The surface that this binder covers on its target, a YigZ family protein, centres on the exposed edge of a β-strand, with neighbouring strands, helices and charged loops around it. The binder is a 64-residue minibinder. All structures and binding effects described here are computed, and none has been measured.

Target sequence: MQTSYKTVYAGGTSEIIEKKSRFIATVIPIKSEEEALSFIEQMKKKNWDASHNCSAYVLGLNQELQRCSDDGEPSKTAGRPMLDILLGEGIHNTAVVVTRYFGGTLLGTGGLVRAYQSAAKEGLANSIIIEKHFGKQYEITTDYNGIGKLQYIAGTMNLTILSTDYTDIVKATLLIPPDAFGSFQKKITEATNGRAVMEELADVYYAFLDQEILIENA

Starting binder sequence: DDDEGVIVTLSVYVKDARGEWEPYETLSSRGRSSRRRRIRRIRRVHRRFGDNAYVQITRERVAR

A model of the two together, with the target as the first chain:
């Protein structure tokens, strides 16, 4: 329902040790429940000698698909706590598996909950998380007097200019969120006395990572 | 302020012809000073393979 959502760009791992047990978190971005289940199954095969391979995953723009598994741990001591971490961080389209190698010392229900949550939190902290925004690419054609005004308007509206091509005319490509289009159009039309021409190019999702922009077609 | 001897490893997995995730590439580098290069590499993986790859990040502290 939102025009933006957080997701994992590259999944992190972590390992914590509690009472000699090892808890190893693996975070992966997913696009479908099939991918989540395939990954979970692959983790169980890879870690066949582990005591448990507990999991949680969340899918959808509204986090509407939520799943978790305790994989032999006491009910609600692993999967649900990990799912709560994903939900509390506002993460979408992500799976977490925490693999436990039992160390011989029991942790109790509270200890398990804390261990699985800590492992999941650290796995996410080691991940690259981005916020994807929906927007539209527009090509604005104007003259050399108009480009300065376009740059000022984009700057004040906090809009991204992706590129500018200077020939006998100026063509700039902008990312414009849908809710900013009307205001931008009005301002650039007034500033250029109607001479600027706007052409819609594509619907995209975009995210900022270390001041660089990542763009994908919607 | 200095890197504390953390090695960051990128593990790239790619789907094979059978749809199984297989190790494709593992690249290690030190600390925060290599972050921009790691992000560029991750972007290249996503551009080349799209949904047929994923990247895993592992951090390991080494002796100071």
């Amino acid at each position: 329902m939102q025009t933006s959502y957080k997701t994992v760009y590259a999944g992190g791992t972590s390992e914590i040790i509690e009472k000699k047990s090892r808890f190893i978190a693996t975070v992966i971005p997913i696009k479908s429940e099939e991918e989540a289940l395939s990954f979970i199954e692959q983790m169980k095969k890879k870690n066949w000698d582990a005591s448990h391979n507990c999991s949680a995953y969340v899918l959808g723009l509204n986090q509407e698909l939520q799943r978790c598994s305790d994989d032999g741990e006491p009910s609600k001591t692993a999967g649900r706590p990990m799912l709560d971490i994903l939900l509390g961080e506002g993460i979408h389209n992500t799976a977490v598996v925490v693999t436990r190698y039992f160390g011989g010392t029991l942790l109790g229900t509270g200890g398990l909950v804390r261990a699985y949550q800590s492992a999941a939190k650290e796995g996410l902290a080691n991940s690259i998380i981005i916020e994807k925004h929906f927007g539209k690419q527009y090509e604005i054609t104007t003259d050399y007097n108009g480009i300065g005004k376009l740059q000022y308007i984009a700057g004040t509206m906090n809009l991204t200019i992706l590129s500018t091509d200077y020939t006998d005319i100026v063509k700039a490509t902008l990312l414009i969120p849908p809710d900013a289009f009307g205001s931008f159009q009005k301002k650039i039309t007034e500033a250029t006395n109607g001479r600027a021409v706007m052409e819609e190019l594509a619907d995209v999702y975009y995210a900022f990572l270390d001041q660089e922009i990542l763009i994908e077609n919607a | 302020d200095d890197d504390e001897g953390v090695i960051v490893t990128l593990s790239v997995y790619v789907k094979d012809a059978r749809g199984e995730w297989e190790p494709y590439e593992t690249l290690s580098s030190r600390g925060r000073s290599s972050r921009r290069r790691r992000i560029r590499r991750i972007r290249r993986v996503h551009r080349r393979f799209g949904d047929n790859a994923y990247v895993q990040i592992t951090r390991e502290r080494v002796a100071r």

In the starting model, the binder's third strand pairs with the target's edge through backbone hydrogen bonds from Val55 and Ile57 to target Gly11 and Thr13. The binder's helix lies across target Tyr9, Ala10 and the stretch from Leu209 to Leu214, while its second strand reaches target Gln42. Each step modifies the current lead, initially this design, and its replacements carry forward only if predicted binding improves.

Step 1 tries Q56L, and the model returns improved binding to the target. On the binder's third strand, Gln56 hydrogen-bonds to the backbone of target Gly11 and Val27 and rests against Thr13. Leucine gives up those bonds and nestles against target Gly11, Thr13 and Thr26, suggesting that nonpolar contact suits this patch better. Nearby, binder Tyr54 gains contact with target Pro29. This variant becomes the current lead.

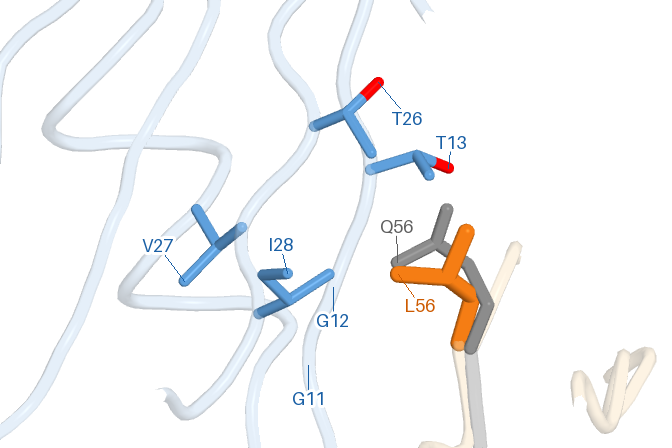
Q56L beside target Gly11, Thr13, Thr26 and Val27, with the old side chain in gray, the new one in orange and target residues in blue. Throughout, dashed lines are the polar contacts of just the one model drawn; the text follows the consensus of the predictions, so the two can differ.

In step 2, the W21H+R36I+I57T form is predicted to perform worse against the target than the current lead. Binder Thr57 preserves the strand pairing and adds hydrogen bonds, but loses isoleucine's packing against target Ala10 and Ile128. Binder His21 likewise loses tryptophan's packing against target Glu35 and Gln42, while position 36 makes no lasting contact. Reduced packing is a plausible cause, though no single replacement can be blamed.

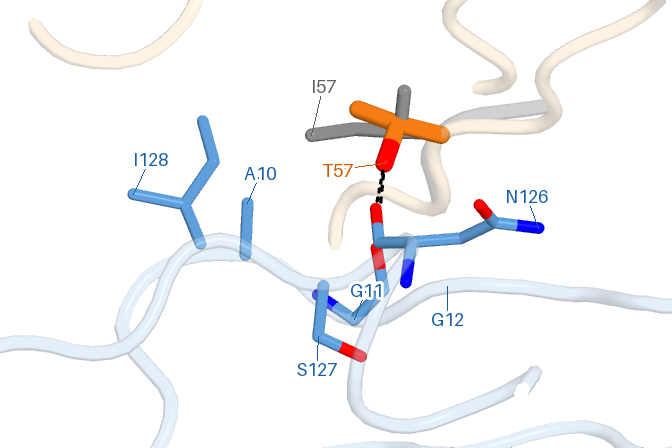
I57T with target Ala10, Gly11, Asn126 and Ile128.

The step 3 binder, with I39L+R43L+R47A, is expected to bind about as avidly as the current lead. All three positions lie in the binder's helix. Leu43 trades arginine's salt bridge to target Glu212 for packing against Tyr9 and Glu212. Binder Leu39 touches target Asp210 as well as Leu209, and position 47 stays off the interface.

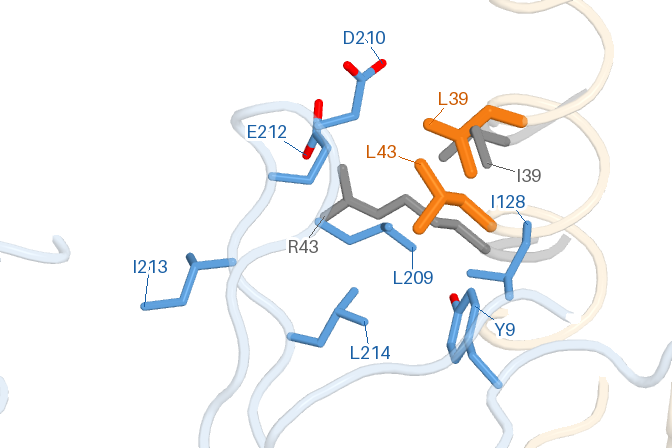
R43L and I39L with target Tyr9, Leu209, Asp210 and Glu212.

As for R43L alone, in step 4, the modelled binder ends up binding about as well as before. The salt bridge and a hydrogen bond to the backbone of target Ile213 disappear, and leucine lies against target Tyr9, Glu212 and Leu214. Either the packing compensates or those polar bonds contribute little.

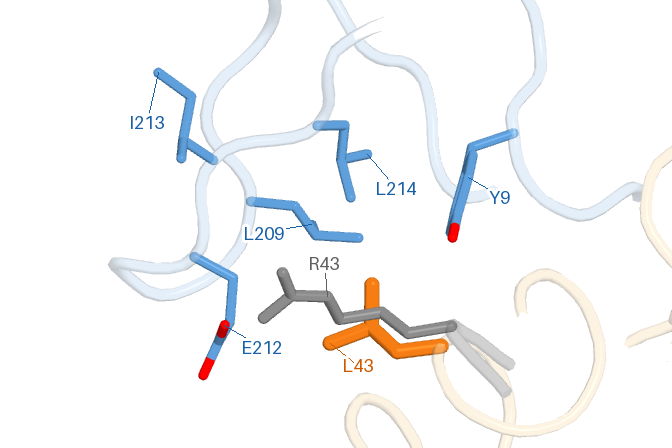
R43L with target Tyr9, Glu212, Ile213 and Leu214.

Step 5 tries S11D+R43L+T58S, and the model returns essentially unaltered binding. Binder Leu43 again exchanges the salt bridge for packing, and position 11, on the binder's first strand, has no stable target contact in either form. Binder Ser58 only grazes target Thr13, to which threonine hydrogen-bonds, so that bond appears dispensable here.

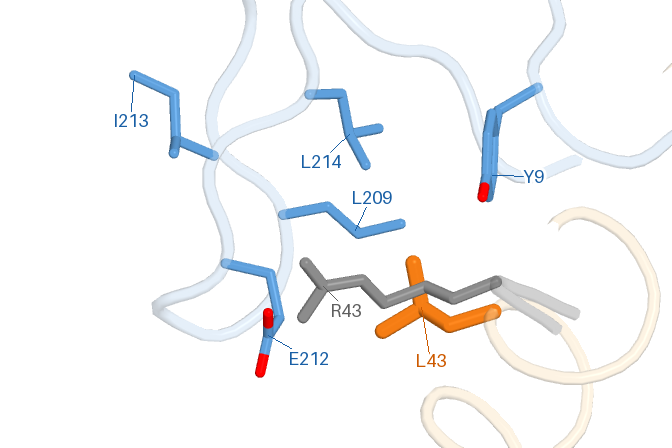
R43L with target Tyr9, Leu209, Glu212 and Leu214.

In step 6, the E20D+I42Y+R59Y form is predicted to perform far worse than the current lead. On the binder's helix, Tyr42 still meets target Tyr9 and Ala10 and adds a hydrogen bond to the Tyr9 backbone, but neighbouring binder His46 loses its hold on Tyr9. Binder Tyr59 lacks arginine's bond to the backbone of target Asn126, and binder Asp20 remains peripheral. The larger ring at 42 may crowd the helix against the target, although this step does not isolate it.

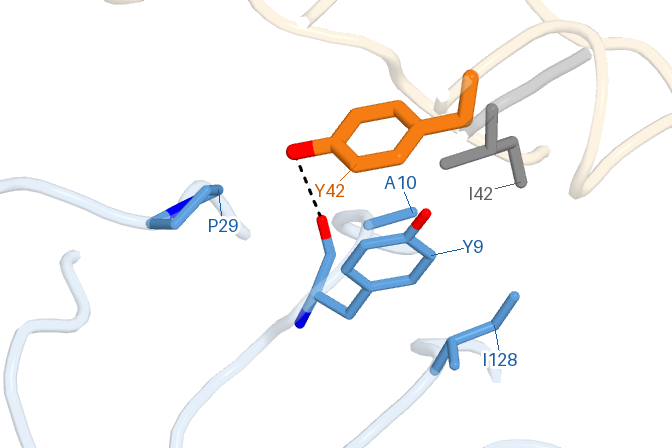
I42Y with target Tyr9, Ala10, Pro29 and Ile128.

The step 7 binder, with G5N+W21F+R44A, is expected to bind more avidly than the current lead. On the binder's second strand, Phe21 keeps tryptophan's contact with target Glu35 and its backbone hydrogen bond to Gln42, but no longer packs against Gln42. Binder positions 5, in a loop, and 44, in the helix, make no persistent target contact before or after. The contacts do not clearly explain the gain, and all three replacements pass together into the current lead.

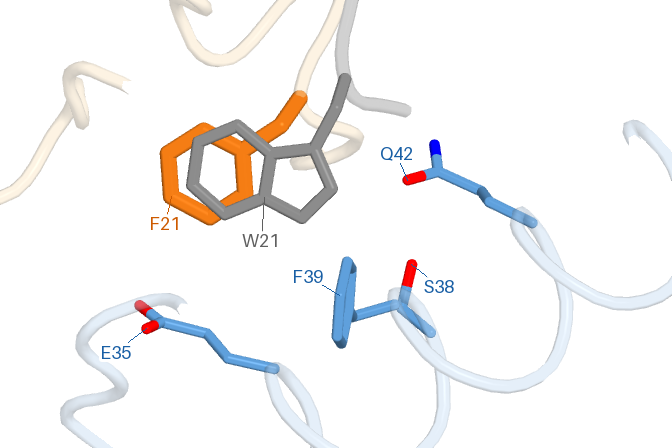
W21F with target Glu35, Ser38, Phe39 and Gln42.

As for I39L, in step 8, predicted binding ends up about where it was. This binder helix position shifts its contact from target Leu209 to Asp210, apparently an even trade between side chains of equal size.

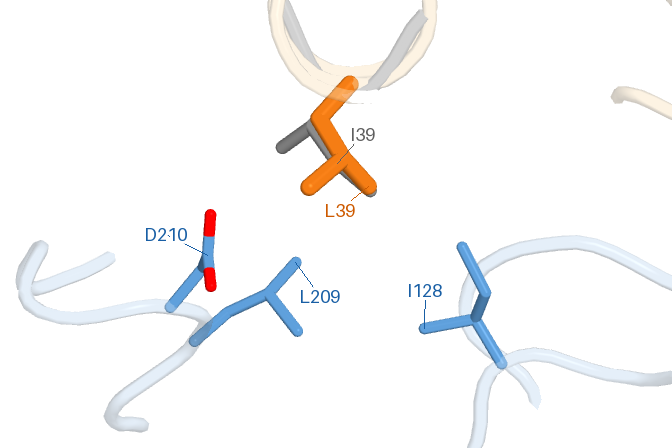
I39L with target Ile128, Leu209 and Asp210.

Step 9 tries E20R, and the model shows little change in binding. Binder Glu20, on the second strand, hydrogen-bonds to target Gln42, whereas arginine merely brushes Ser38, Glu41 and Gln42. Tolerance of a charge reversal suggests that this position contributes little.

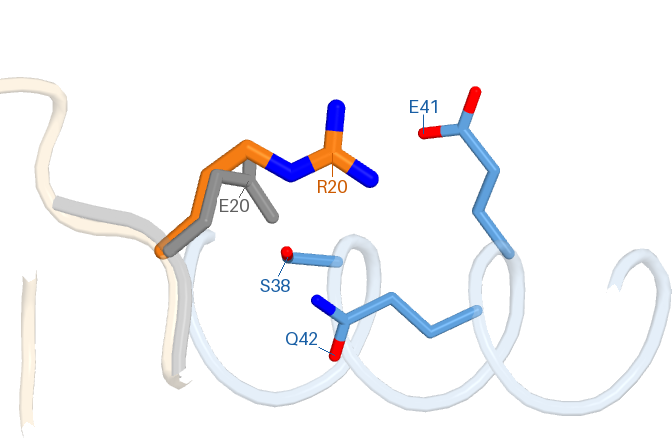
E20R with target Ser38, Glu41 and Gln42.

In step 10, the E20Q+L56F+R59Y form is computed to perform worse than the current lead. Binder Phe56 reaches target Ile28 and Phe39 but leaves Gly11 and Gly12, which leucine covers. Binder Tyr59 again lacks the bond to the target Asn126 backbone, and binder Gln20 touches target Gln42 without hydrogen bonding. The ring at 56 may fit the strand edge poorly, but R59Y, shared with step 6, could also be responsible.

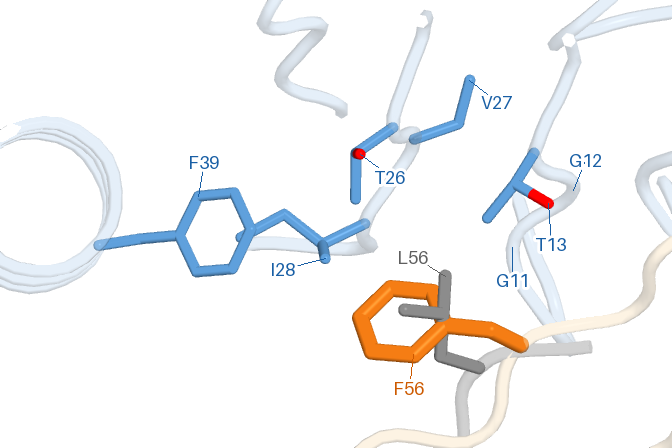
L56F with target Gly11, Gly12, Thr13, Thr26, Ile28 and Phe39.

The step 11 binder, with Y54E, is expected to bind less avidly than the current lead. Tyr54, on the binder's third strand, covers target Ile28 and Pro29, while glutamate retains only Pro29. Target Glu35 also loses its contacts with binder Lys15 and Phe21 and ends up near binder Asp51, a like charge. The likely cost comes from uncovering a nonpolar patch and adding negative charge to an already acidic neighbourhood.

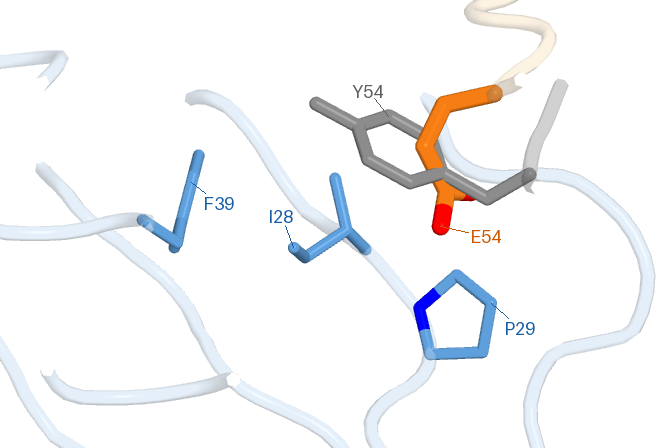
Y54E with target Ile28, Pro29 and Phe39.

As for I39V+D51E+V55I, in step 12, the binder ends up binding worse in the model. In a binder loop, Glu51 still touches target Lys31 but loses aspartate's salt bridge. Binder Val39 and Ile55 keep their predecessors' contacts, although binder Leu56 slips off target Gly12. The lost charge pair or extra bulk in the paired strand might account for the decline.

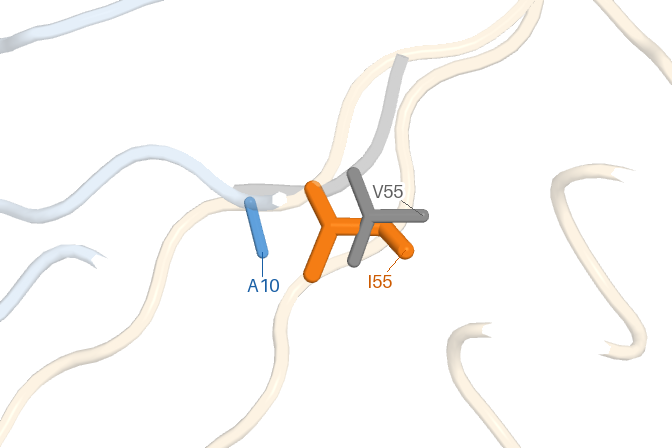
V55I with target Ala10.

Step 13 tries R43H, and the model returns roughly unaltered binding. Binder His43 replaces the salt bridge with hydrogen bonds to target Tyr9 and Glu212 and still lies against Tyr9 and Leu214. Together with the leucine result, this suggests that the position needs no positive charge.

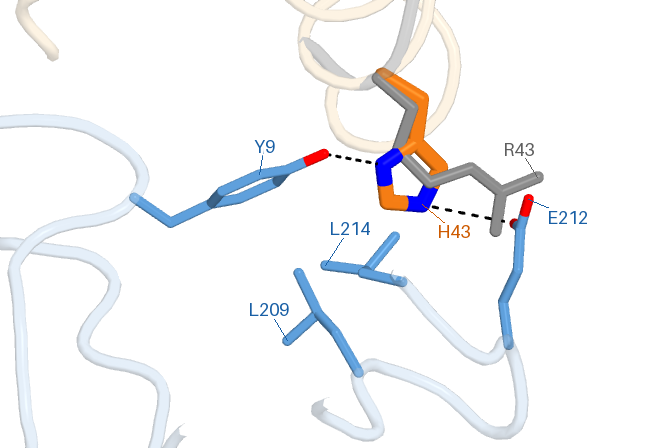
R43H with target Tyr9, Glu212 and Leu214.

In step 14, the H46Y form is predicted to perform on a par with the current lead. From the binder's helix, either ring leans on target Tyr9 and hydrogen-bonds to its backbone. That shared role probably explains the tolerance, even though binder Ile42 and Arg43 lose some packing.

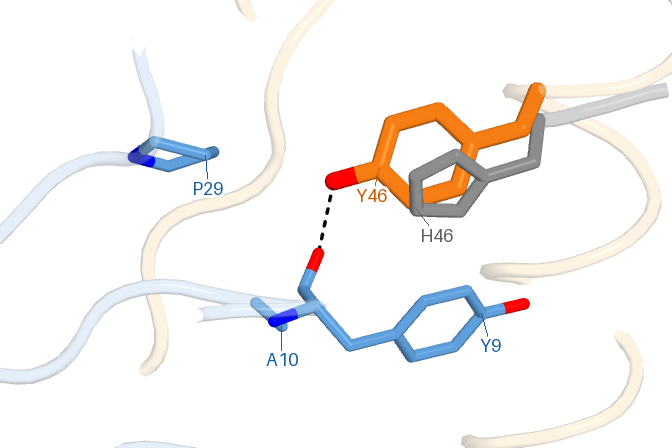
H46Y with target Tyr9, Ala10 and Pro29.

The step 15 binder, with R59K, is expected to bind about as avidly as the current lead. Arg59, on the binder's third strand, rests on target Asn126 and bonds to its backbone, while lysine scarcely reaches it. Losing that bond is therefore unlikely, by itself, to explain the declines in the steps containing R59Y.

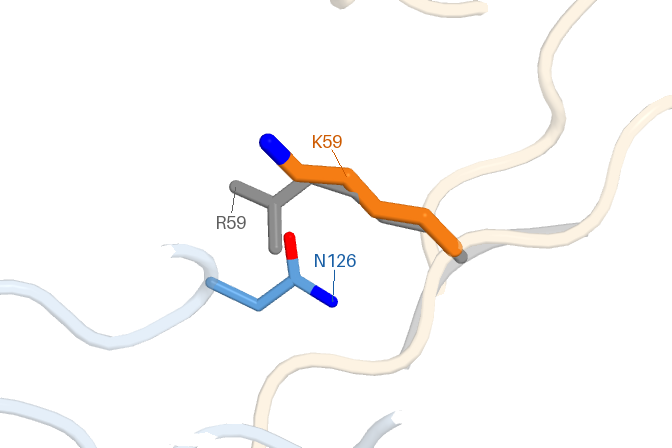
R59K with target Asn126.

As for L56G, in step 16, predicted binding ends up far worse. Binder Leu56 covers target Gly11, Gly12, Thr13 and Thr26, whereas glycine makes only glancing contact with Gly11. Binder Lys15 and Phe21 also lose contact with target Glu35. Removing the side chain probably leaves a gap over the target's glycines, and the added flexibility may loosen the binder's strand.

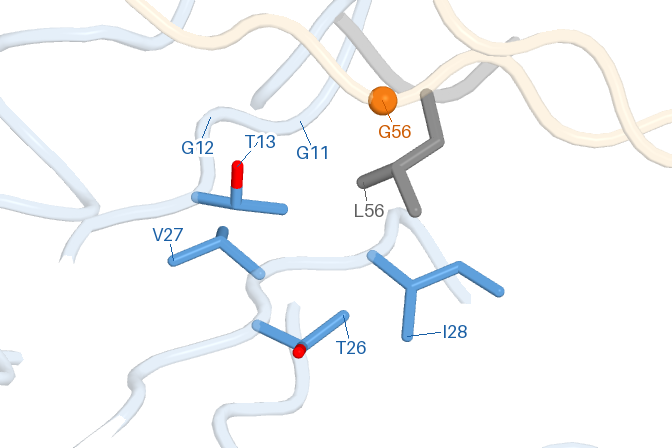
L56G with target Gly11, Gly12, Thr13 and Thr26.

The best design overall is the lead from step 7, which carries G5N+W21F+R44A+Q56L and is predicted to bind far better than the starting binder.

Final binder sequence: DDDENVIVTLSVYVKDARGEFEPYETLSSRGRSSRRRRIRRIRAVHRRFGDNAYVLITRERVAR

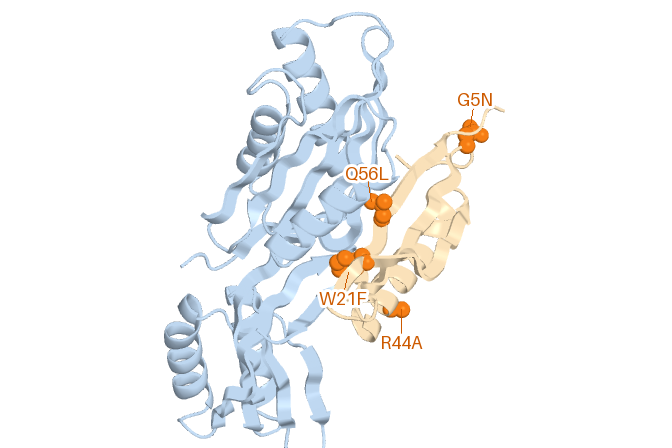
The whole final complex, with the target in pale blue, the binder in pale orange and side chains that differ from the start as orange spheres.

The predictions favor a binder that pairs its backbone with target Gly11 and Thr13 and covers the surrounding surface with well-fitted nonpolar side chains. The clearest case is binder position 56, where leucine beats glutamine and far outperforms glycine. At binder position 54, tyrosine over target Ile28 and Pro29 is preferred to glutamate. Combined replacements give weaker support for keeping binder Phe21 against target Glu35, Asp51 paired with target Lys31, and the aliphatic Ile42, Val55 and Ile57 around target Ala10.

Other binder positions are more permissive in the models: 20 accepts glutamate or arginine, 39 isoleucine or leucine, 43 arginine, leucine or histidine, 46 histidine or tyrosine, and 59 arginine or lysine. The predictions argue most directly against glycine at 56 and glutamate at 54. They also suggest caution with tyrosine at 42 or 59, phenylalanine at 56, threonine at 57 and histidine at 21, each seen only alongside other replacements.